# Editing a nanobody against an alphaproteobacterial cupin

The nanobody (VHH) covers a patch of β-strands and adjoining loops on a cupin from Alphaproteobacteria, where polar and charged side chains mingle with hydrophobic ones. All structures and binding effects described here come from computation, not experiment.

Target sequence: MNIGTSILFENEKIRIWDFKLAQGQSTELHRHLHDYLFVYVTPDNELSITVPNGRDYVQRSPDGYVGYFELPETEDPQMTHMATNIGKGVHRQILVEFLETKKAYAD

Starting nanobody: DVQLVESGGGLVQPGGSLRLSCAASESISRLPSSAWYRQGPGEQRELVAVIVGRRLIKYADSVKGRFTISRDNAKNMVYLLMSNLRPEDTAVYYCNRGANSPWGQGTQVTVSS

Predicted starting complex, target first:
Amino acid sequence: MNIGTSILFENEKIRIWDFKLAQGQSTELHRHLHDYLFVYVTPDNELSITVPNGRDYVQRSPDGYVGYFELPETEDPQMTHMATNIGKGVHRQILVEFLETKKAYAD
Amino acid sequence: DVQLVESGGGLVQPGGSLRLSCAASESISRLPSSAWYRQGPGEQRELVAVIVGRRLIKYADSVKGRFTISRDNAKNMVYLLMSNLRPEDTAVYYCNRGANSPWGQGTQVTVSS
Repeated sequence: MNIGTSILFENEKIRIWDFKLAQGQSTELHRHLHDYLFVYVTPDNELSITVPNGRDYVQRSPDGYVGYFELPETEDPQMTHMATNIGKGVHRQILVEFLETKKAYAD
Repeated sequence: DVQLVESGGGLVQPGGSLRLSCAASESISRLPSSAWYRQGPGEQRELVAVIVGRRLIKYADSVKGRFTISRDNAKNMVYLLMSNLRPEDTAVYYCNRGANSPWGQGTQVTVSS
């Protein structure tokens, strides 16, 4: 399941993604199955998050914004979503997945 | 998977109107967003308008009040209604929906007296 644009690094413990999203572009629907973090590396980000089985929202965040998520043992529908860049510039972030945290509902 | 094909461009006088169409090969109800872009001569491709779902719409400042984006899920169509056209709107117009989707050929809009 691709949660980023390209893999920068991977071993048995972590997978690091580069994630780039041009203005107006959307990701595919993706499902988070590991604990993960991200760091935004572009300024003035504005992402519309579409959550088919949850609540849509808009995330506005500056350069350097960090999110860290430990996924619950019971699958959270909010963690299956897609993003659209509705901001004024390119959106880029670095994502890190913690591979040893793969949730049981993933299988 | 879903293919998007642009049409409706042409030559128009300043002040005129055109409606661009973006046809989808399959149902667009699975697409969270649709967007129109344009690329003028020697320019980078720029966002013109984006629609997320049915109601979240953003426009480039240069087209606000003159252009309207809409979608018709029943017809699998996305539209860009362009009014009060200016020479600086001359460009190839593209529709696109996702980071991994290839760009199509686009549709040329030329605004010239």

Numbering is sequential along each chain and follows no antibody scheme. Residues labelled "target" belong to the cupin, and all others to the binder. Each trial is built on and compared with the current lead, initially the starting nanobody.

## Trial 1: Pro32Ile + Lys58Ile

Pro32 in CDR1 packs against target Thr50 and Met82, while Lys58 in CDR2 forms a salt bridge with target Glu46 and rests on target Ile86. The predicted effect of these edits on binding is negative. The variant cannot be placed reliably. Isoleucine has no charge to offer target Glu46, a plausible cost, although either edit could be responsible.

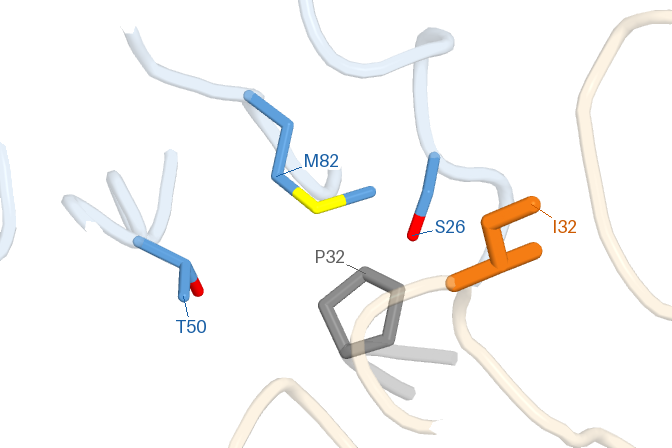
Pro32Ile near target Thr50 and Met82, with the old side chain gray, the new one orange and target residues blue. The close-ups each come from a single predicted structure, whose polar contacts are dashed; the discussion ignores those that don't recur across predictions.

## Trial 2: Leu56Val + Lys58Pro

Both CDR2 residues lie against target Ile86, and Lys58 also pairs with target Glu46. Following the edits, the modelled complex shows severely impaired binding. No dependable pose emerges. Proline removes the positive charge and may distort the backbone, while valine shortens the neighbouring side chain.

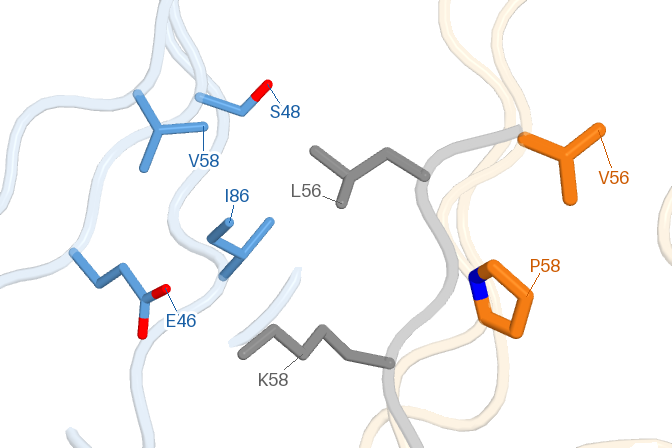
Leu56Val + Lys58Pro beside target Glu46, Ser48 and Ile86.

## Trial 3: Pro32Leu + Arg97Tyr

Pro32 rests on target Thr50 and Met82, and Arg97 in CDR3 only grazes target Ser26. For this variant, predicted affinity falls far below that of the current lead. Its placement is uncertain, so contacts offer no explanation. Leucine may fit poorly, or Arg97 may help shape its loop.

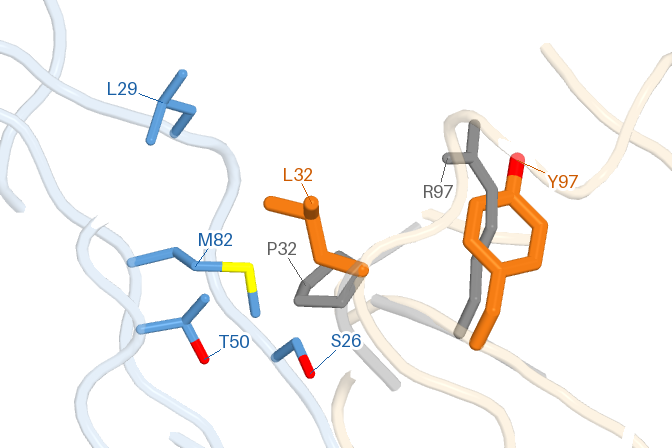
Pro32Leu + Arg97Tyr with target Ser26, Thr50 and Met82.

## Trial 4: Pro32Tyr + Lys58Val

These edits replace the proline against target Thr50 and Met82 and the lysine paired with target Glu46. Their computed effect on binding is negative. The binding mode is unresolved. Valine cannot form the salt bridge, and that loss could mask whatever tyrosine contributes.

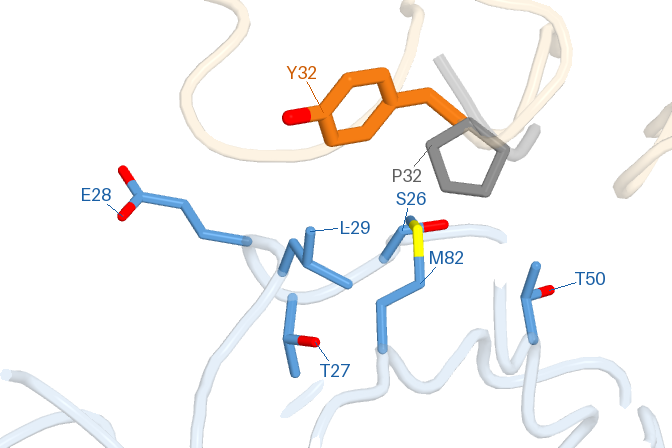
Pro32Tyr near target Ser26, Thr50 and Met82.

## Trial 5: Leu56Thr + Lys58Arg

Leu56 and Lys58 share target Ile86, with the lysine's charge meeting target Glu46. Following the edits, the complex is predicted to show improved binding, and the variant becomes the current lead.

Arg58 keeps both the salt bridge and the packing, despite lying near the like charge of target Arg60. Thr56 lightly brushes target Ser48 and Ile86. Arginine's broad charged group may engage the glutamate better, or threonine may suit this partly polar spot; the two effects cannot be separated.

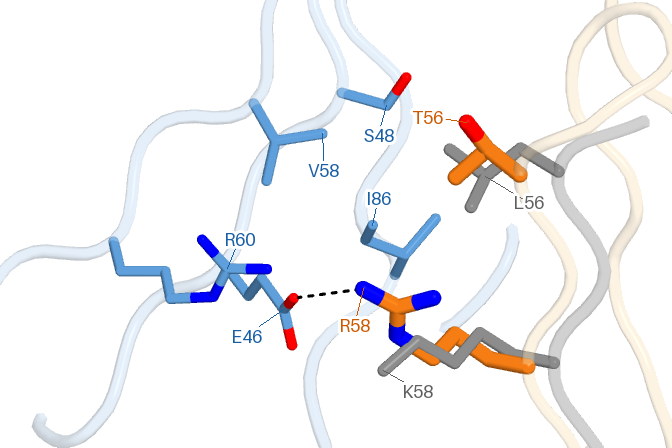
Leu56Thr + Lys58Arg among target Glu46, Ser48, Arg60 and Ile86.

## Trial 6: Pro32Leu + Arg97Pro + Asn100Ser

Pro32 contacts target Thr50 and Met82, while Arg97 and Asn100 in CDR3 skim target Ser26 and Glu28, respectively. Predicted affinity falls sharply relative to the current lead. No convincing arrangement is found. As in trial 3, leucine at 32 accompanies the loss of Arg97, so either remains suspect.

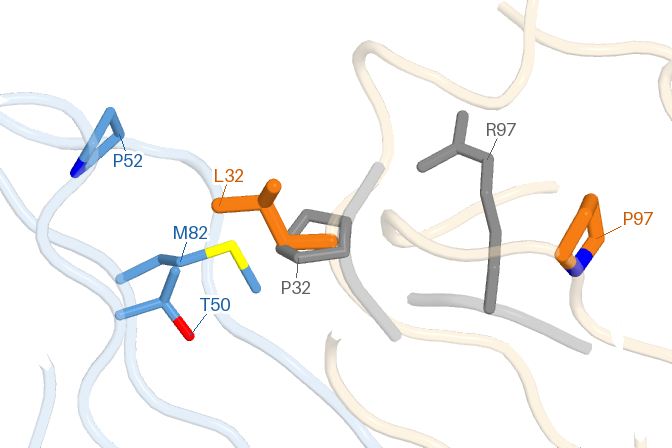
Pro32Leu + Arg97Pro, shown with target Thr50, Pro52 and Met82.

## Trial 7: Pro32Tyr + Val52Ala + Ala99Ile

Pro32 lies on target Thr50 and Met82, and Val52 in CDR2 on target Ser48 and Thr84. The backbone of Ala99 in CDR3 hydrogen-bonds to target Gln25 and Ser26. The predicted effect on binding is positive, and all three edits enter the current lead.

Tyr32 packs against target Met82, and Ala52 retains target Thr84. Ile99 keeps the backbone bond to target Ser26, though not to Gln25, and adds packing on target Ser26 and Thr27. Elsewhere, Leu31 gains target Pro52, and Ser33 leaves target Thr84 and bonds to the backbone of target Gly24. Larger side chains at 32 and 99 may bury more surface, but no edit earns individual credit.

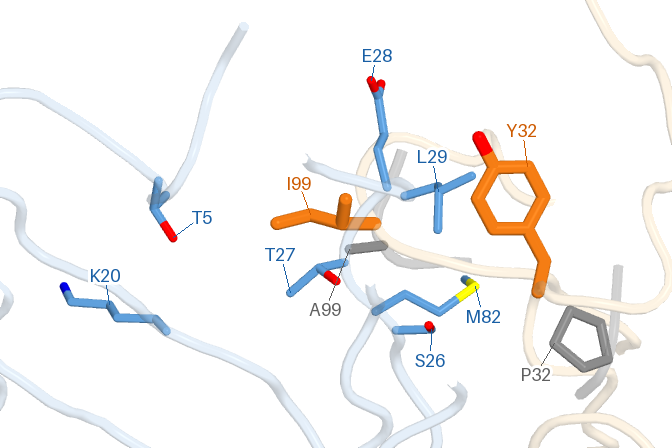
Pro32Tyr + Ala99Ile with target Ser26, Thr27 and Met82.

## Trial 8: Leu31Gly + Tyr32Pro + Asn100Ser

In CDR1, Leu31 covers target Thr50 and Pro52, and Tyr32 meets target Met82. Asn100 is at the fringe of target Glu28. Following the edits, the modelled complex shows impaired binding.

Pro32 still packs on target Met82, but Gly31 makes only glancing contact there. New hydrogen bonds link Ser100 to target Glu28 and the Gly53 backbone to target Thr50. These apparently do not offset the loss of hydrophobic bulk in CDR1.

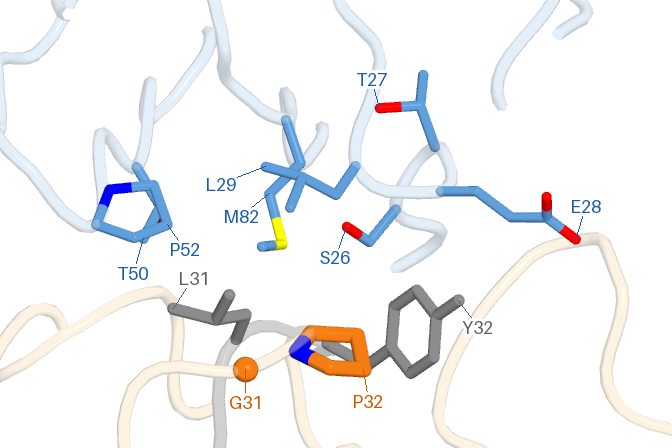
Leu31Gly + Tyr32Pro near target Thr50, Pro52 and Met82.

## Trial 9: Ser33Leu + Arg58Glu

Ser33 in CDR1 hydrogen-bonds to the backbone of target Gly24, and Arg58 pairs with target Glu46. For this variant, computed affinity falls steeply. The nanobody has no well-defined position. Leucine lacks serine's hydroxyl, and glutamate would be expected to repel target Glu46, so both edits may contribute.

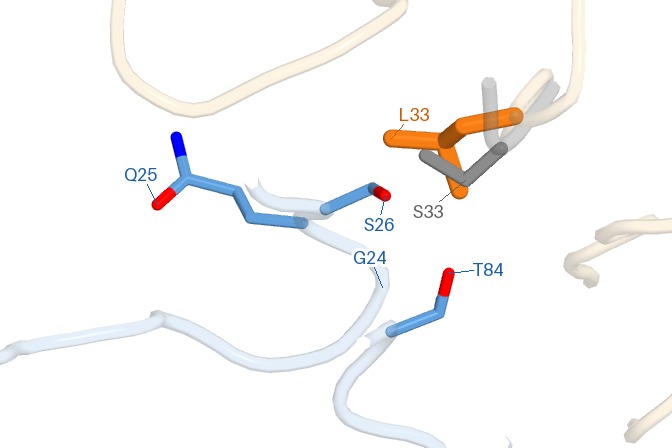
Ser33Leu overlaid on the earlier design's pose, beside target Gly24, Gln25 and Thr84.

## Trial 10: Leu31Phe + Gly98Ser

Leu31 packs on target Thr50 and Pro52, while Gly98 in CDR3 sits at the edge of target Gln25 and Ser26. The predicted effect on binding is roughly neutral, and the current lead stands.

Phe31 holds only target Pro52, and Ser98 grazes target Ser26 through Glu28. Ser33 switches its hydrogen bond to target Thr84, framework Tyr37 shifts its packing from target Gln23 to Gly24, and Ile99 loses packing on target Ser26. Gains and losses seem to cancel.

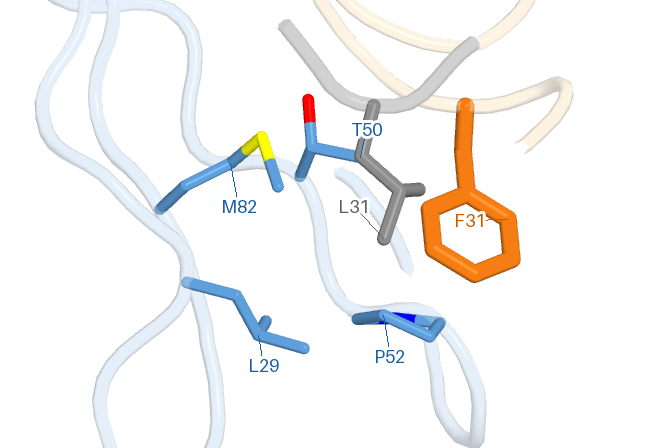
Leu31Phe near target Thr50, Pro52 and Met82.

## Trial 11: Ala52Tyr + Thr56Leu + Arg58Ile

Ala52 rests on target Thr84, Thr56 brushes target Ser48, Val58 and Ile86, and Arg58 bridges to target Glu46. Following these CDR2 edits, the complex is predicted to show greatly impaired binding. No trustworthy pose results. Leucine at 56 was accommodated in the starting design, so the lost charge or crowding by Tyr52 is the likelier cause.

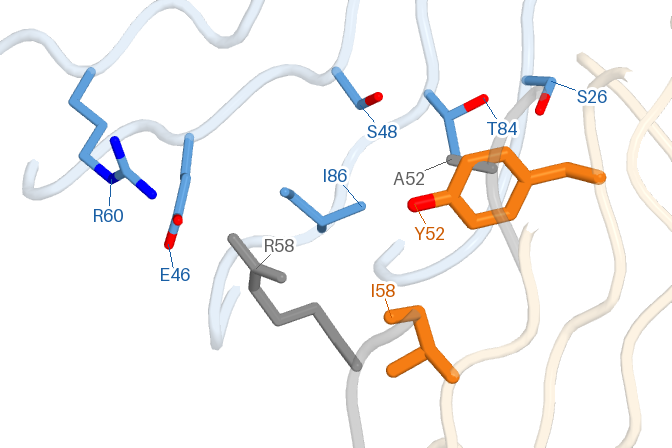
Ala52Tyr + Arg58Ile with target Glu46, Ser48, Thr84 and Ile86.

## Trial 12: Leu31Tyr + Ala35Tyr

Leu31 lies over target Thr50 and Pro52, and Ala35, also in CDR1, just reaches target Gly24. Predicted affinity falls far below that of the current lead. The complex is poorly defined. Since an aromatic ring at 31 was tolerated in trial 10, suspicion rests more on Tyr35, which may crowd the loop around target Gly24.

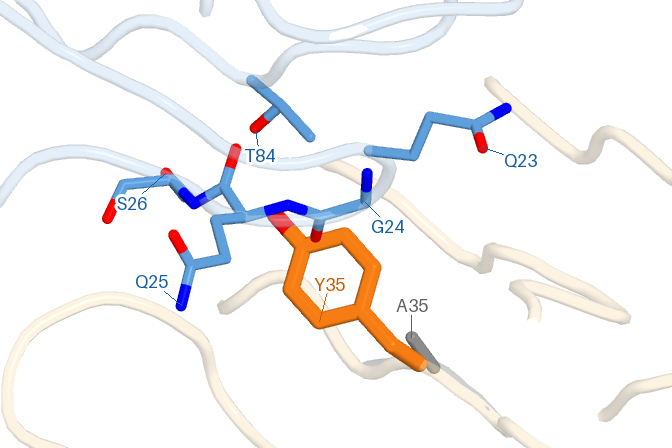
Ala35Tyr overlaid on the earlier design's pose, beside target Gln23, Gly24 and Gln25.

## Trial 13: Leu31Gly + Arg58Gly

Leu31 packs against target Thr50 and Pro52, and Arg58 engages target Glu46 and Ile86. The computed effect on binding is strongly negative. The variant's orientation is indeterminate. Gly31 was compatible with a defined pose in trial 8, suggesting that removing the arginine adds substantially to the damage.

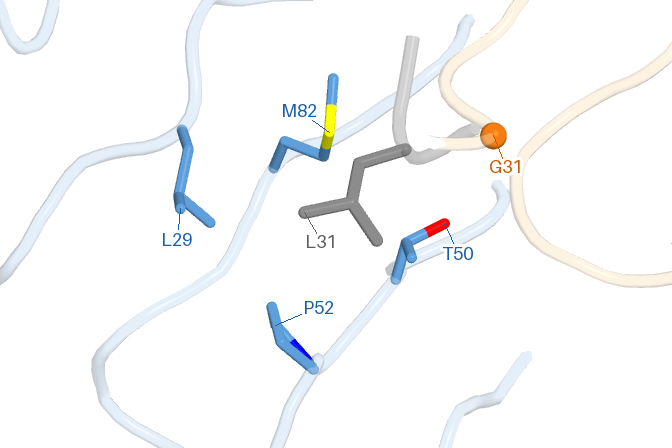
Leu31Gly overlaid on the earlier design's pose, near target Thr50, Pro52 and Met82.

## Trial 14: Tyr32Phe + Gly53Asp + Gly98Leu

Tyr32 packs on target Met82. Gly53 in CDR2 skims target Thr50, and Gly98 skims target Gln25 and Ser26. Following the edits, the modelled complex shows impaired binding.

Phe32 has no persistent contact. Asp53 hydrogen-bonds to target Ser48 but approaches the like charge of target Asp56. Leu98 packs on target Ser26 and Glu28, while Ile99 trades packing on target Ser26 and Thr27 for target Thr5. Repulsion and the lost contact at 32 may outweigh the additions.

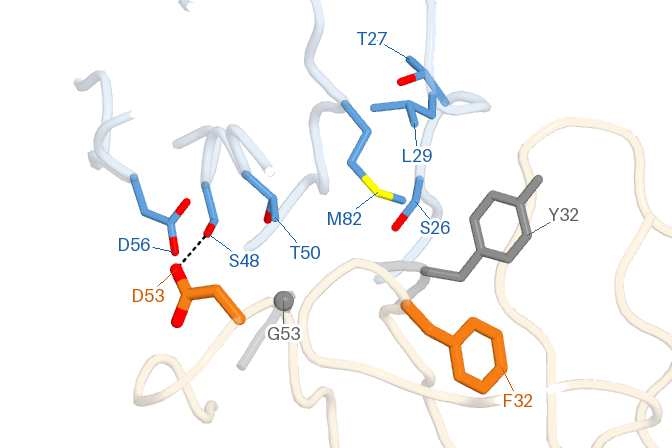
Tyr32Phe + Gly53Asp with target Ser48, Thr50, Asp56 and Met82.

## Trial 15: Ala35Ser + Val50Met

Ala35 and the CDR2 residue Val50 both lightly touch target Gly24, with Val50 also skirting target Thr84 and Ile86. For this variant, predicted affinity falls relative to the current lead.

Ser35 stays marginal, Met50 packs on target Gly24 and Ile86, and Tyr37 loses its packing on target Gln23. The contacts do not clearly explain the decline, though a partly buried, unpaired hydroxyl at 35 could be costly.

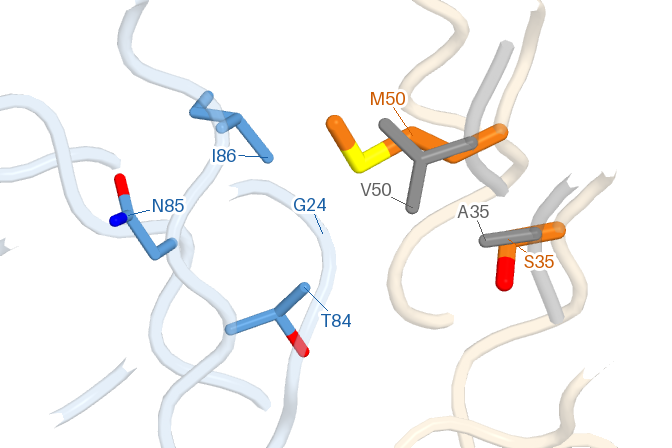
Ala35Ser + Val50Met beside target Gly24, Thr84 and Ile86.

## Trial 16: Leu31Ile + Ser34Ala

Leu31 rests on target Thr50 and Pro52, whereas Ser34 in CDR1 has no stable target contact. The predicted effect on binding is positive, and this variant becomes the current lead.

Neither new side chain touches the target consistently. Instead, Tyr32 takes over target Thr50 and Pro52, and Ala35 settles against target Gly24. Ser33 loses its bond to target Gly24, and Tyr37 its packing on target Gln23. The benefit is probably indirect, through a reshaped CDR1.

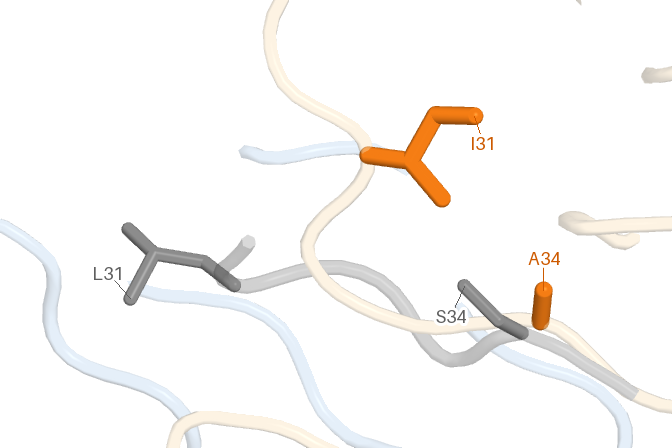
Leu31Ile + Ser34Ala with the old binder overlaid on the new pose and no target residue near enough to draw.

## Trial 17: Ala52Thr + Arg58Tyr

Ala52 contacts target Thr84, and Arg58 contacts target Glu46 and Ile86. Following the edits, the complex is predicted to show severely impaired binding. No reliable placement is obtained. Threonine is similar in size to the original Val52, so the lost salt bridge is a likelier cause than crowding.

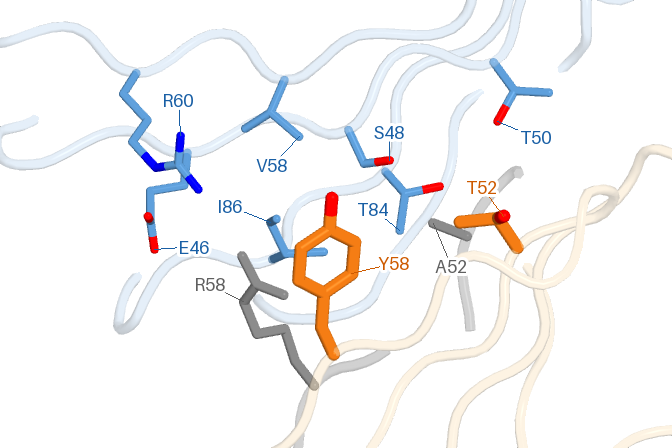
Ala52Thr + Arg58Tyr among target Glu46, Ser48, Thr84 and Ile86.

## The final design and the target's preferences

The best design overall comes from trial 16 and carries Leu31Ile + Pro32Tyr + Ser34Ala + Val52Ala + Leu56Thr + Lys58Arg + Ala99Ile. Its predicted binding is far better than that of the starting nanobody, with moderate confidence in the modelled interface.

Final sequence: DVQLVESGGGLVQPGGSLRLSCAASESISRIYSAAWYRQGPGEQRELVAVIAGRRTIRYADSVKGRFTISRDNAKNMVYLLMSNLRPEDTAVYYCNRGINSPWGQGTQVTVSS

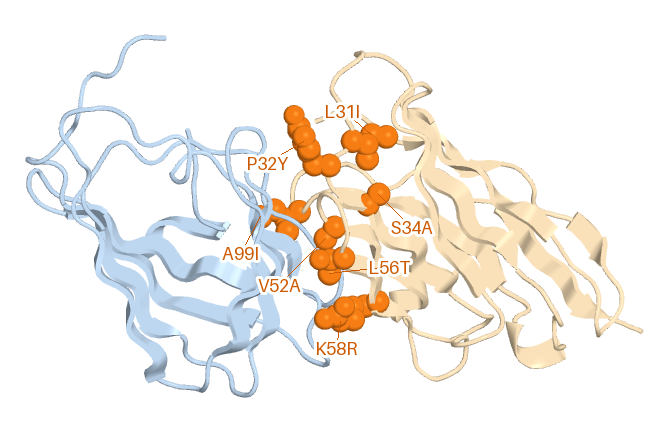
The whole final complex, with the target pale blue, the binder pale orange and side chains that differ from the start as orange spheres.

The predictions most consistently favor a long, positive side chain at binder position 58, pairing with target Glu46 and lying across target Ile86. Every variant without lysine or arginine there lacks a reliable pose, although each carries other edits too. Arg54 and framework Asp61 add salt bridges to target Asp56 and Lys88.

On the target's strands, the favored combination has Tyr32 spanning target Thr50, Met82 and neighbouring Pro52. Small residues sit nearby: Ser33 bonds to target Thr84, Ala52 packs against it, and Thr56 meets target Ser48 and Ile86.

Around target Gly24, the predictions favor compact, nonpolar Ala35 and Val50, supported by framework Leu47 and by Tyr37, which bonds to the backbone of target Gln23 and Gln25. In CDR3, Ile99 combines a backbone bond to target Ser26 with packing on target Leu21 and Ser26, while Asn100 bonds to target Glu28.

Above all, the predictions argue against neutral or acidic residues at 58. More tentatively, they disfavor bulk at 33, 35 or 52, glycine at 31, an acid at 53 near target Asp56, and leucine at 32 combined with replacement of Arg97.